# Mutating a minibinder against a cupin domain protein

The target is a cupin domain protein from Eubacteriales.

Target sequence: MYRRQEDIRVRNVEHLKDGDGTLTFYDWLLPEEAPGHGKVFSKLVIPKGCSIGYHEHDGEFETYYVLSGEALVNDNGKELILHPGDMHMCQSGAGHGVRNEKEEDLVMMIMILHELSEQDKGSNQE

Starting binder: MSVEELIEEAEELMEELEEKTGYNLMGFYEFMKEQIQGMPEEQAKILLRAFIAFMRQELEEEEQS

Folding the sequences together gives this model.
């Protein structure tokens, strides 16, 4: 599968996971394009006062990797502050959310991958 | 393109983008490479192409600024 620059999907999403405001996603991987191990690969822009509401993952994990700005992350009930170059991962069975309380836009790379299947871990590994 | 060729392209683009933007992409890239090793080759190529597309878009936006 292949994606050209002009084919990227830009999405404006309001109140994602009951969060605040409108977030902008630049998608380089759509769920319908990558059945299997990956389902999200995007740049996410979170303006001041906006957030992804707290939510849980099941059978998958999600990473937040900060490119610019500052992220206030709720990691399974614990508060974390992430700066550019920092990464947070929410594992399957856990929950998380993120908020931008700063004036500058929070820009992150996000990736959602499925947990390694029996095919990936047990059936074909030596 | 082979996975190896895609890795070479990604690393070249990453170097250029880091220079122009000041982004620190190494942590994300190393994490992605770890995940790819556990995937079928075709899935690995999909993620590598997504990363390459992201970087090409960012580089074009820098040229417009």
């Amino acid at each position: 599968m292949y994606r050209r620059q002009e084919d990227i999907r830009v999405r404006n999403v309001e109140h994602l996971k009951d969060g605040d405001g409108t977030l902008t996603f630049y998608d380089w991987l759509l769920p319908e394009e990558a059945p299997g191990h990956g389902k999200v690969f995007s740049k996410l822009v979170i303006p001041k006062g906006c957030s992804i509401g707290y939510h849980e993952h099941d059978g998958e994990f999600e990473t937040y990797y900060v490119l610019s700005g500052e992220a206030l992350v709720n990691d399974n009930g614990k508060e974390l502050i992430l700066h550019p170059g920092d990464m947070h991962m929410c594992q399957s069975g856990a929950g998380h959310g993120v908020r931008n309380e700063k004036e500058e836009d929070l820009v992150m790379m996000i990736m959602i991958l499925h947990e390694l299947s029996e095919q990936d871990k047990g059936s074909n590994q030596e | 393109m082979s996975v190896e060729e895609l890795i070479e392209e990604a690393e070249e683009l990453m170097e250029e983008l880091e220079e122009k933007t000041g982004y620190n992409l190494m942590g994300f890239y190393e994490f992605m490479k770890e995940q790819i090793q556990g995937m079928p080759e075709e899935q690995a190529k999909i993620l590598l192409r997504a990363f390459i597309a992201f970087m090409r878009q960012e580089l074009e936006e820098e040229e417009q600024s």

All structures here are computed, and every effect on binding is a prediction that no experiment has checked.

## Step 1: Leu25Arg

Is Leu25Arg likely to improve, impair or maintain binding?

It likely impairs it severely, so the starting design remains the template for the next mutation. Leu25, in the binder's second helix, grazes the target's Tyr65 and Leu67. With arginine there, the binder cannot be placed reliably, perhaps because a long, charged side chain suits this hydrophobic patch poorly.

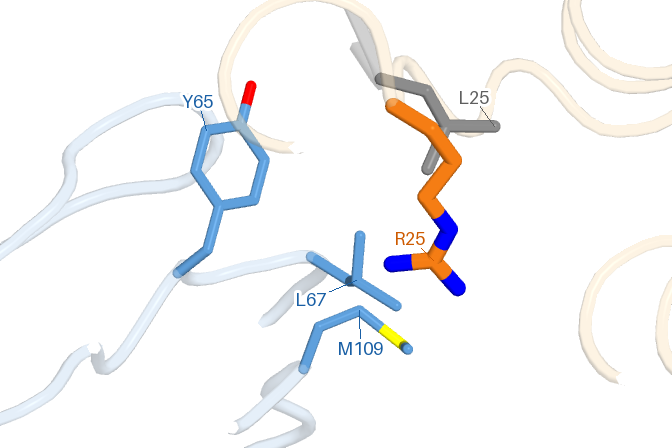
Leu25Arg overlaid on the earlier pose, with the old side chain in gray, the new one in orange and target residues Tyr65, Leu67 and Met109 in blue. Only one of the repeated predictions is pictured each time, with dashes for its possible hydrogen bonds; only those that persist from model to model count as bonds in the text.

## Step 2: Ala50Asp

Should we expect Ala50Asp to boost binding?

No, expect a decline; the template is unchanged. Ala50, in the third helix, rests against the target's Trp28 and Phe41. Aspartate keeps only the Phe41 contact, and binder Met32 loses its own contact with that ring. A short, negative side chain is probably costly to bury beside these aromatics.

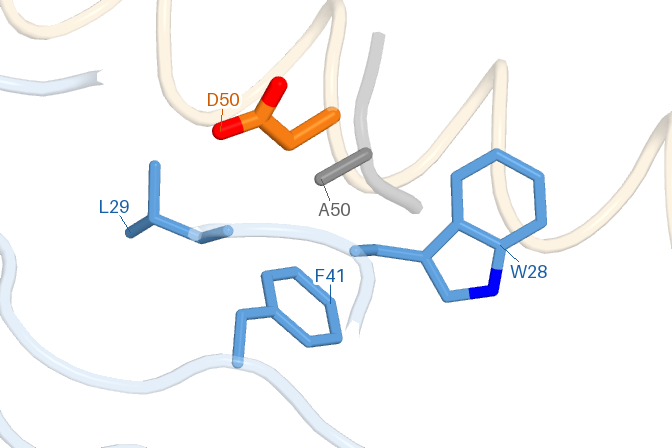
Ala50Asp with target residues Trp28, Leu29 and Phe41.

## Step 3: Phe54Ile

Does Phe54Ile weaken binding?

Yes, predicted binding falls sharply, and phenylalanine stays. From the third helix, Phe54 lies against the target's Trp28, Lys43 and Met109, whereas the variant has no dependable bound position. Isoleucine is also hydrophobic, which suggests that the ring's breadth and reach matter here.

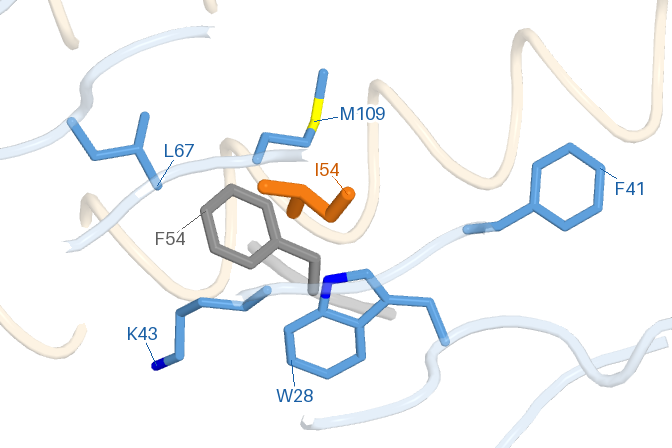
Phe54Ile with target residues including Trp28, Lys43 and Met109.

## Step 4: Phe51His

Would Phe51His improve, impair or maintain binding?

It likely impairs it greatly and is dropped. Phe51, in the third helix, meets the target's Phe41, and with histidine the arrangement of the complex becomes uncertain. A smaller, more polar ring may be a poor partner for that phenylalanine.

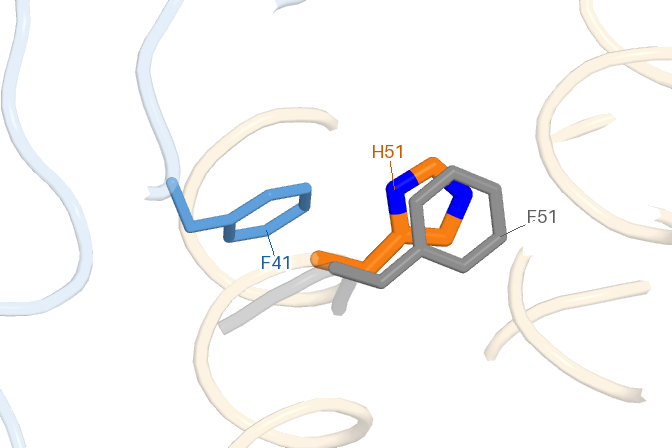
Phe51His with target residue Phe41.

## Step 5: Tyr23Lys, Gln35Gly and Gln43Gly

Should we expect a boost from Tyr23Lys, Gln35Gly and Gln43Gly together?

No, expect a steep decline; none is kept. In the template, loop residue Tyr23 touches target Leu67, Gln35 in the second helix touches target Phe61 and Leu113, and Gln43 in the third touches target His37. The variant yields no trustworthy complex. The glycines remove side chains and may loosen both helices, but no single mutation can be blamed.

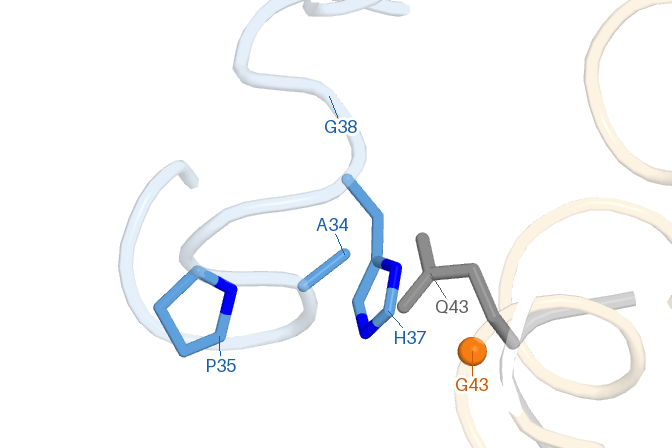
Gln43Gly with target residues Ala34, Pro35, His37 and Gly38.

## Step 6: Glu41Val, Gln43Phe and Arg49Glu

Do Glu41Val, Gln43Phe and Arg49Glu weaken binding?

No, they are predicted to strengthen it, and this variant becomes the template. All three lie in the third helix. Phe43 keeps glutamine's contact with target His37 and adds target Ala34. Before and after, binder position 41 has no consistent partner and position 49 only brushes target Met1. Extra packing by the new ring is a plausible cause, although its effect is not isolated.

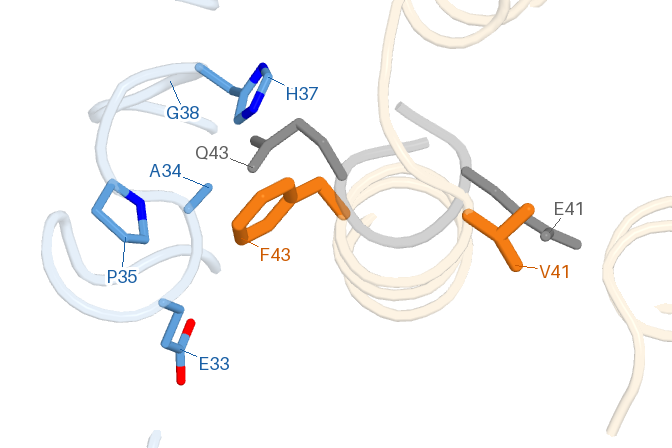
Gln43Phe and Glu41Val with target residues including Ala34, Pro35 and His37.

## Step 7: Ala50Arg

Is Ala50Arg likely to help binding, hurt it or leave it alone?

It likely helps, and Arg50 joins the template. Arginine retains alanine's contacts with the target's Trp28 and Phe41. It also reaches target Arg3, hydrogen bonds to the Trp28 backbone and forms a salt bridge with target Glu33. Elsewhere, binder Leu25 settles against target Leu67, while binder Met32 leaves target Phe41.

The long side chain seems able to lie along the rings while carrying its charge to an acidic partner, which the aspartate of step 2 cannot do.

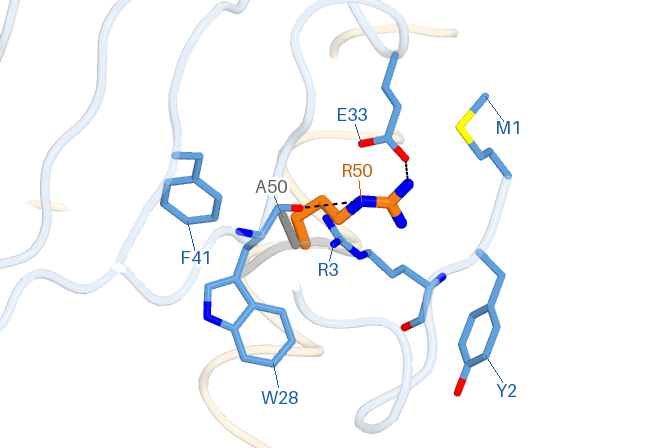
Ala50Arg with target residues including Arg3, Trp28, Glu33 and Phe41.

## Step 8: Gln35Glu, Arg50Lys and Glu58Leu

Should we expect Gln35Glu, Arg50Lys and Glu58Leu to boost binding?

No, expect a large decline; the template stands. No reliable complex emerges, so only the old contacts offer clues. Glu35 would put a charge beside the target's hydrophobic Phe61 and Leu113, Lys50 may not reproduce arginine's hydrogen bonding, and Leu58 cannot form the salt bridge to target Lys43. Any of these could contribute.

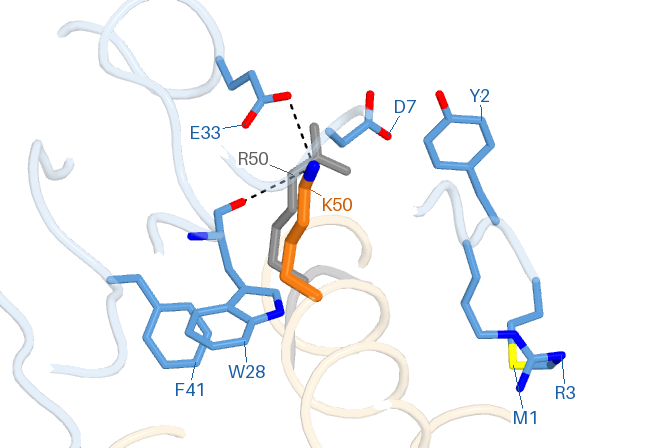
Arg50Lys with target residues including Arg3, Trp28, Glu33 and Phe41.

## Step 9: Gln57Asn

Does Gln57Asn weaken binding?

No, predicted binding looks about the same, and the template keeps glutamine. At this third-helix position, both amides hydrogen bond to target Gln5 and touch target Trp28, so the shorter one apparently reaches far enough.

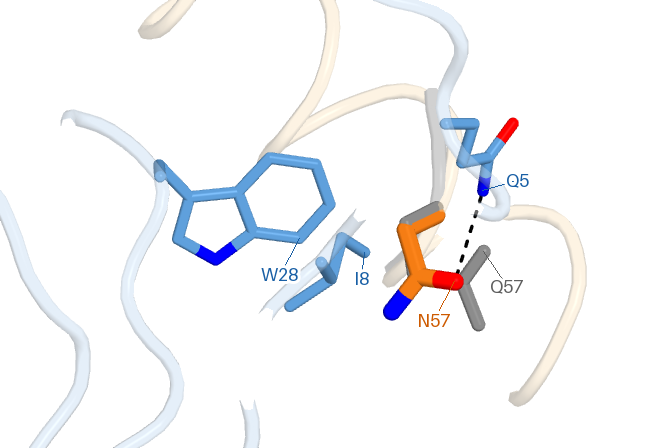
Gln57Asn with target residues Gln5, Ile8 and Trp28.

## Step 10: Ser2Thr

Would Ser2Thr improve, impair or maintain binding?

It likely maintains it, and the template is unchanged. Position 2 sits in a loop at the binder's N terminus, where neither side chain has a lasting contact with the target.

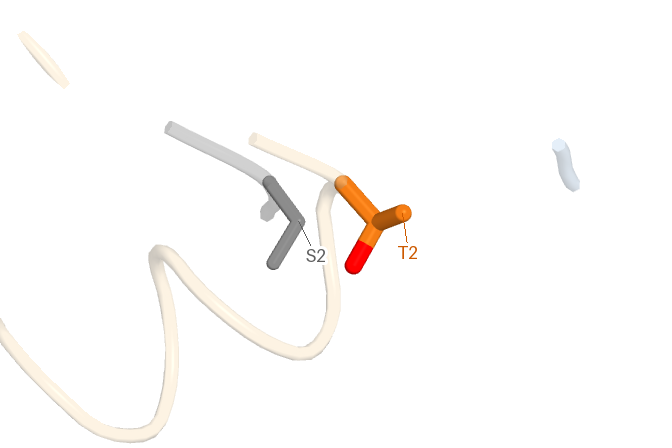
Ser2Thr, with no target residue near enough to draw.

## Step 11: Phe28Val

Should we expect tighter binding from Phe28Val?

No, expect it to be much weaker; phenylalanine stays. From the second helix, Phe28 nestles among the target's Phe41, Tyr65, Met109 and Met111. The valine variant cannot be positioned with confidence, probably because its short, branched side chain leaves much of this site unfilled.

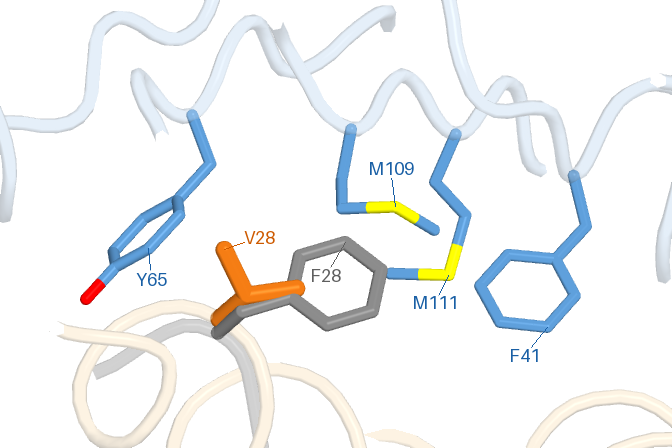
Phe28Val overlaid on the earlier pose, with target residues Phe41, Tyr65, Met109 and Met111.

## Step 12: Glu60Asp

Does Glu60Asp weaken binding?

No, modeled binding is essentially unaffected, and the mutation is not carried forward. Glu60, late in the third helix, only skims target Gln5 in the template. Aspartate has no steady partner, while binder Gln57 picks up target Ile8. There seems to be little to lose at this edge.

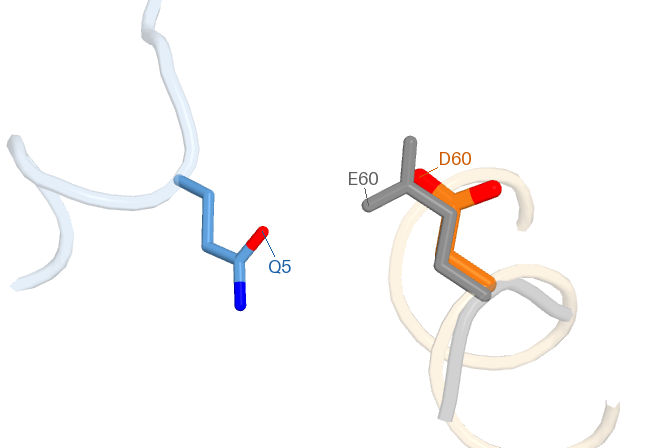
Glu60Asp with target residue Gln5.

## Step 13: Phe51Tyr

Is Phe51Tyr likely to raise, lower or preserve affinity?

It likely preserves it, and the template keeps Phe51. The ring trades target Phe41 for target Trp28, and its neighbors shift too. Binder Phe28 makes the same trade, binder Leu47 also gains Trp28, and binder Phe31 loses target Phe61, among other changes. Gains and losses may cancel. Compared with step 4, this suggests that the position favors a six-membered ring and tolerates a hydroxyl.

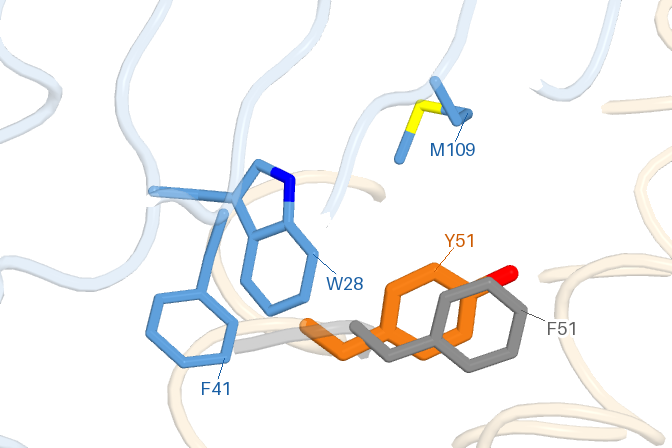
Phe51Tyr with target residues Trp28, Phe41 and Met109.

## Step 14: Tyr23Lys, Phe28Tyr and Leu47Met

Should we expect Tyr23Lys, Phe28Tyr and Leu47Met to boost binding?

No, expect a severe drop; all three are discarded. In the template, Tyr23 touches target Leu67, Phe28 fills its hydrophobic site, and Leu47 in the third helix touches target Leu29. How the variant would sit is unclear. Burying a hydroxyl at position 28 could be costly, but Tyr23Lys also appears in the decline of step 5, so the cause is unresolved.

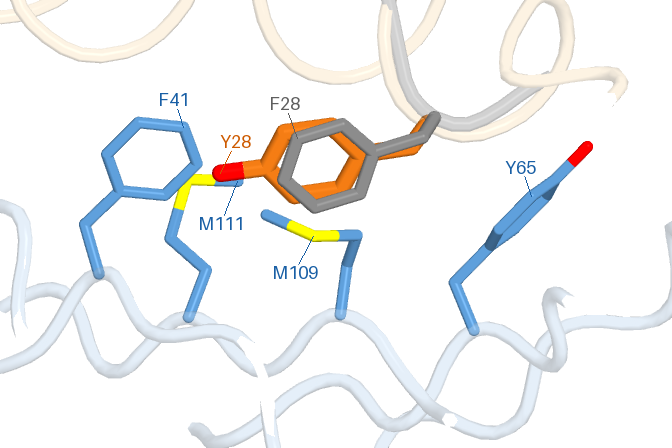
Phe28Tyr overlaid on the earlier pose, with target residues Phe41, Tyr65, Met109 and Met111.

## Step 15: Glu58Ile

Does Glu58Ile weaken binding?

Yes, the predicted loss is large, and glutamate stays. Glu58, in the third helix, forms a salt bridge with target Lys43, whereas isoleucine makes no stable contact. Binder Leu25 also shifts from target Leu67 to Tyr65. The missing charge pair is the likeliest explanation, and it may have contributed in step 8 too.

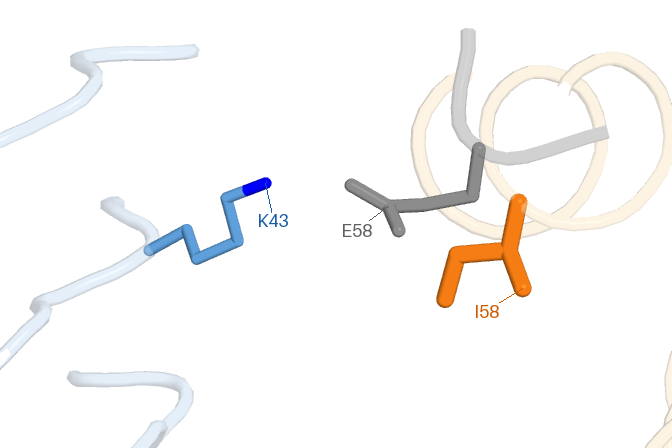
Glu58Ile with target residue Lys43.

## Step 16: Phe31Met

Would Phe31Met improve, impair or maintain binding?

It likely improves it, and Met31 enters the template. Phe31, in the second helix, contacts the target's Phe61, Thr63, Met87, Met89 and Met111. Methionine gives up Phe61 and Met89 but adds target Tyr65.

Hydrogen bonds appear between the backbone of binder Phe28 and target Tyr65, and between binder Gln35 and target Thr63. Binder Met32 regains target Phe41, although the binder's Leu25, Gln35 and Met39 lose some packing. The flexible side chain may let the helix seat more snugly against the target's strands.

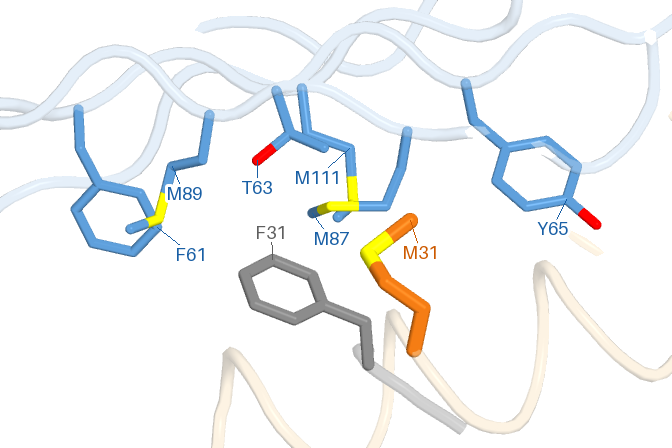
Phe31Met with target residues Phe61, Thr63, Tyr65, Met87, Met89 and Met111.

## Step 17: Phe28Met

Should we expect a boost from Phe28Met?

No, expect a sharp decline; the template keeps Phe28. Methionine holds the target's Met109 and Met111 and adds Thr63, but loses Phe41 and Tyr65, including the backbone hydrogen bond. Binder Met31 also loses target Tyr65 and Met111. Together with step 11, this suggests that hydrophobicity alone cannot replace the ring.

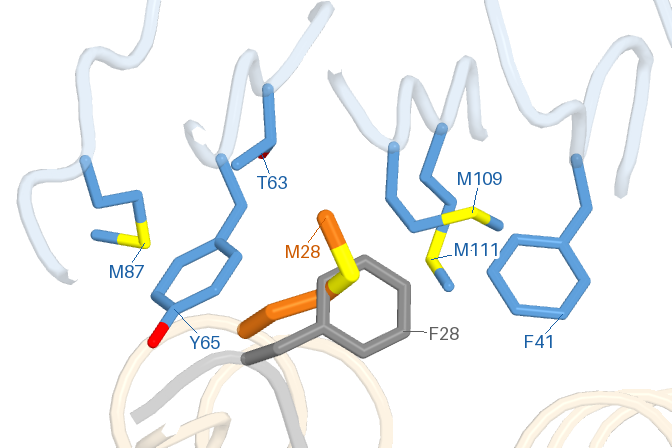
Phe28Met, with the old binder overlaid on the new pose and target residues including Phe41, Thr63, Tyr65 and Met111.

## Step 18: Gln57Asn

Does Gln57Asn weaken binding now that the template carries Met31?

No, predicted binding again looks unaffected, and glutamine stays. As in step 9, asparagine preserves the hydrogen bond to target Gln5 and the contact with target Trp28.

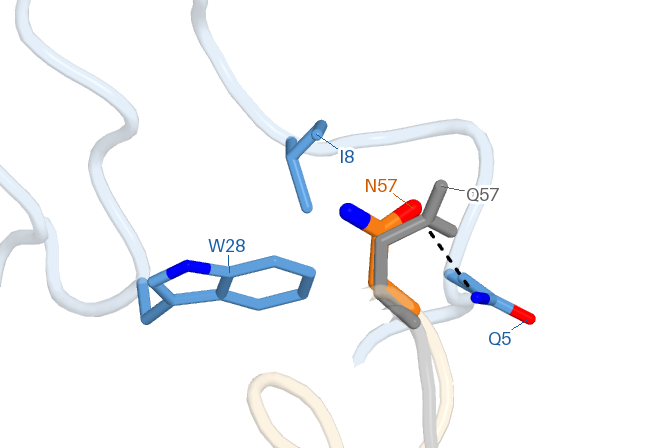
Gln57Asn with target residues Gln5, Ile8 and Trp28.

## The resulting design

The best design is the template from step 16, carrying Phe31Met, Glu41Val, Gln43Phe, Arg49Glu and Ala50Arg. It is predicted to bind far better than the start, with a confidently modeled interface.

Final binder: MSVEELIEEAEELMEELEEKTGYNLMGFYEMMKEQIQGMPVEFAKILLERFIAFMRQELEEEEQS

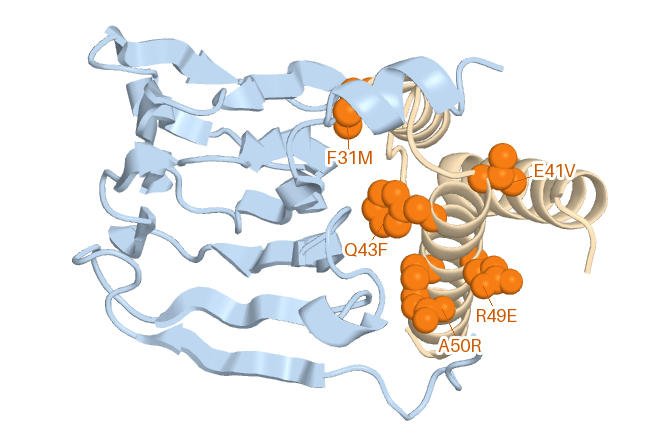
The final complex, with the target in pale blue, the binder in pale orange and side chains that differ from the start as orange spheres.

## What this target wants from a binder

The predictions favor aromatic rings against the target's largely hydrophobic strands: phenylalanine at binder positions 28 and 54, and phenylalanine or tyrosine at 51. At binder position 31, flexible methionine is preferred to phenylalanine. Binder Phe43, beside the target loop bearing Ala34 and His37, looks useful, though its predicted benefit cannot be separated from Val41 and Glu49.

Around this core, the predictions favor complementary charges, with binder Arg50 reaching target Glu33 and binder Glu58 pairing with target Lys43. Either amide serves at binder position 57, and conservative swaps at 2 and 60 matter little.

They argue against arginine at binder position 25, aspartate at 50, histidine at 51, aliphatic replacements for the rings at 28 and 54, and a hydrophobic residue in place of Glu58.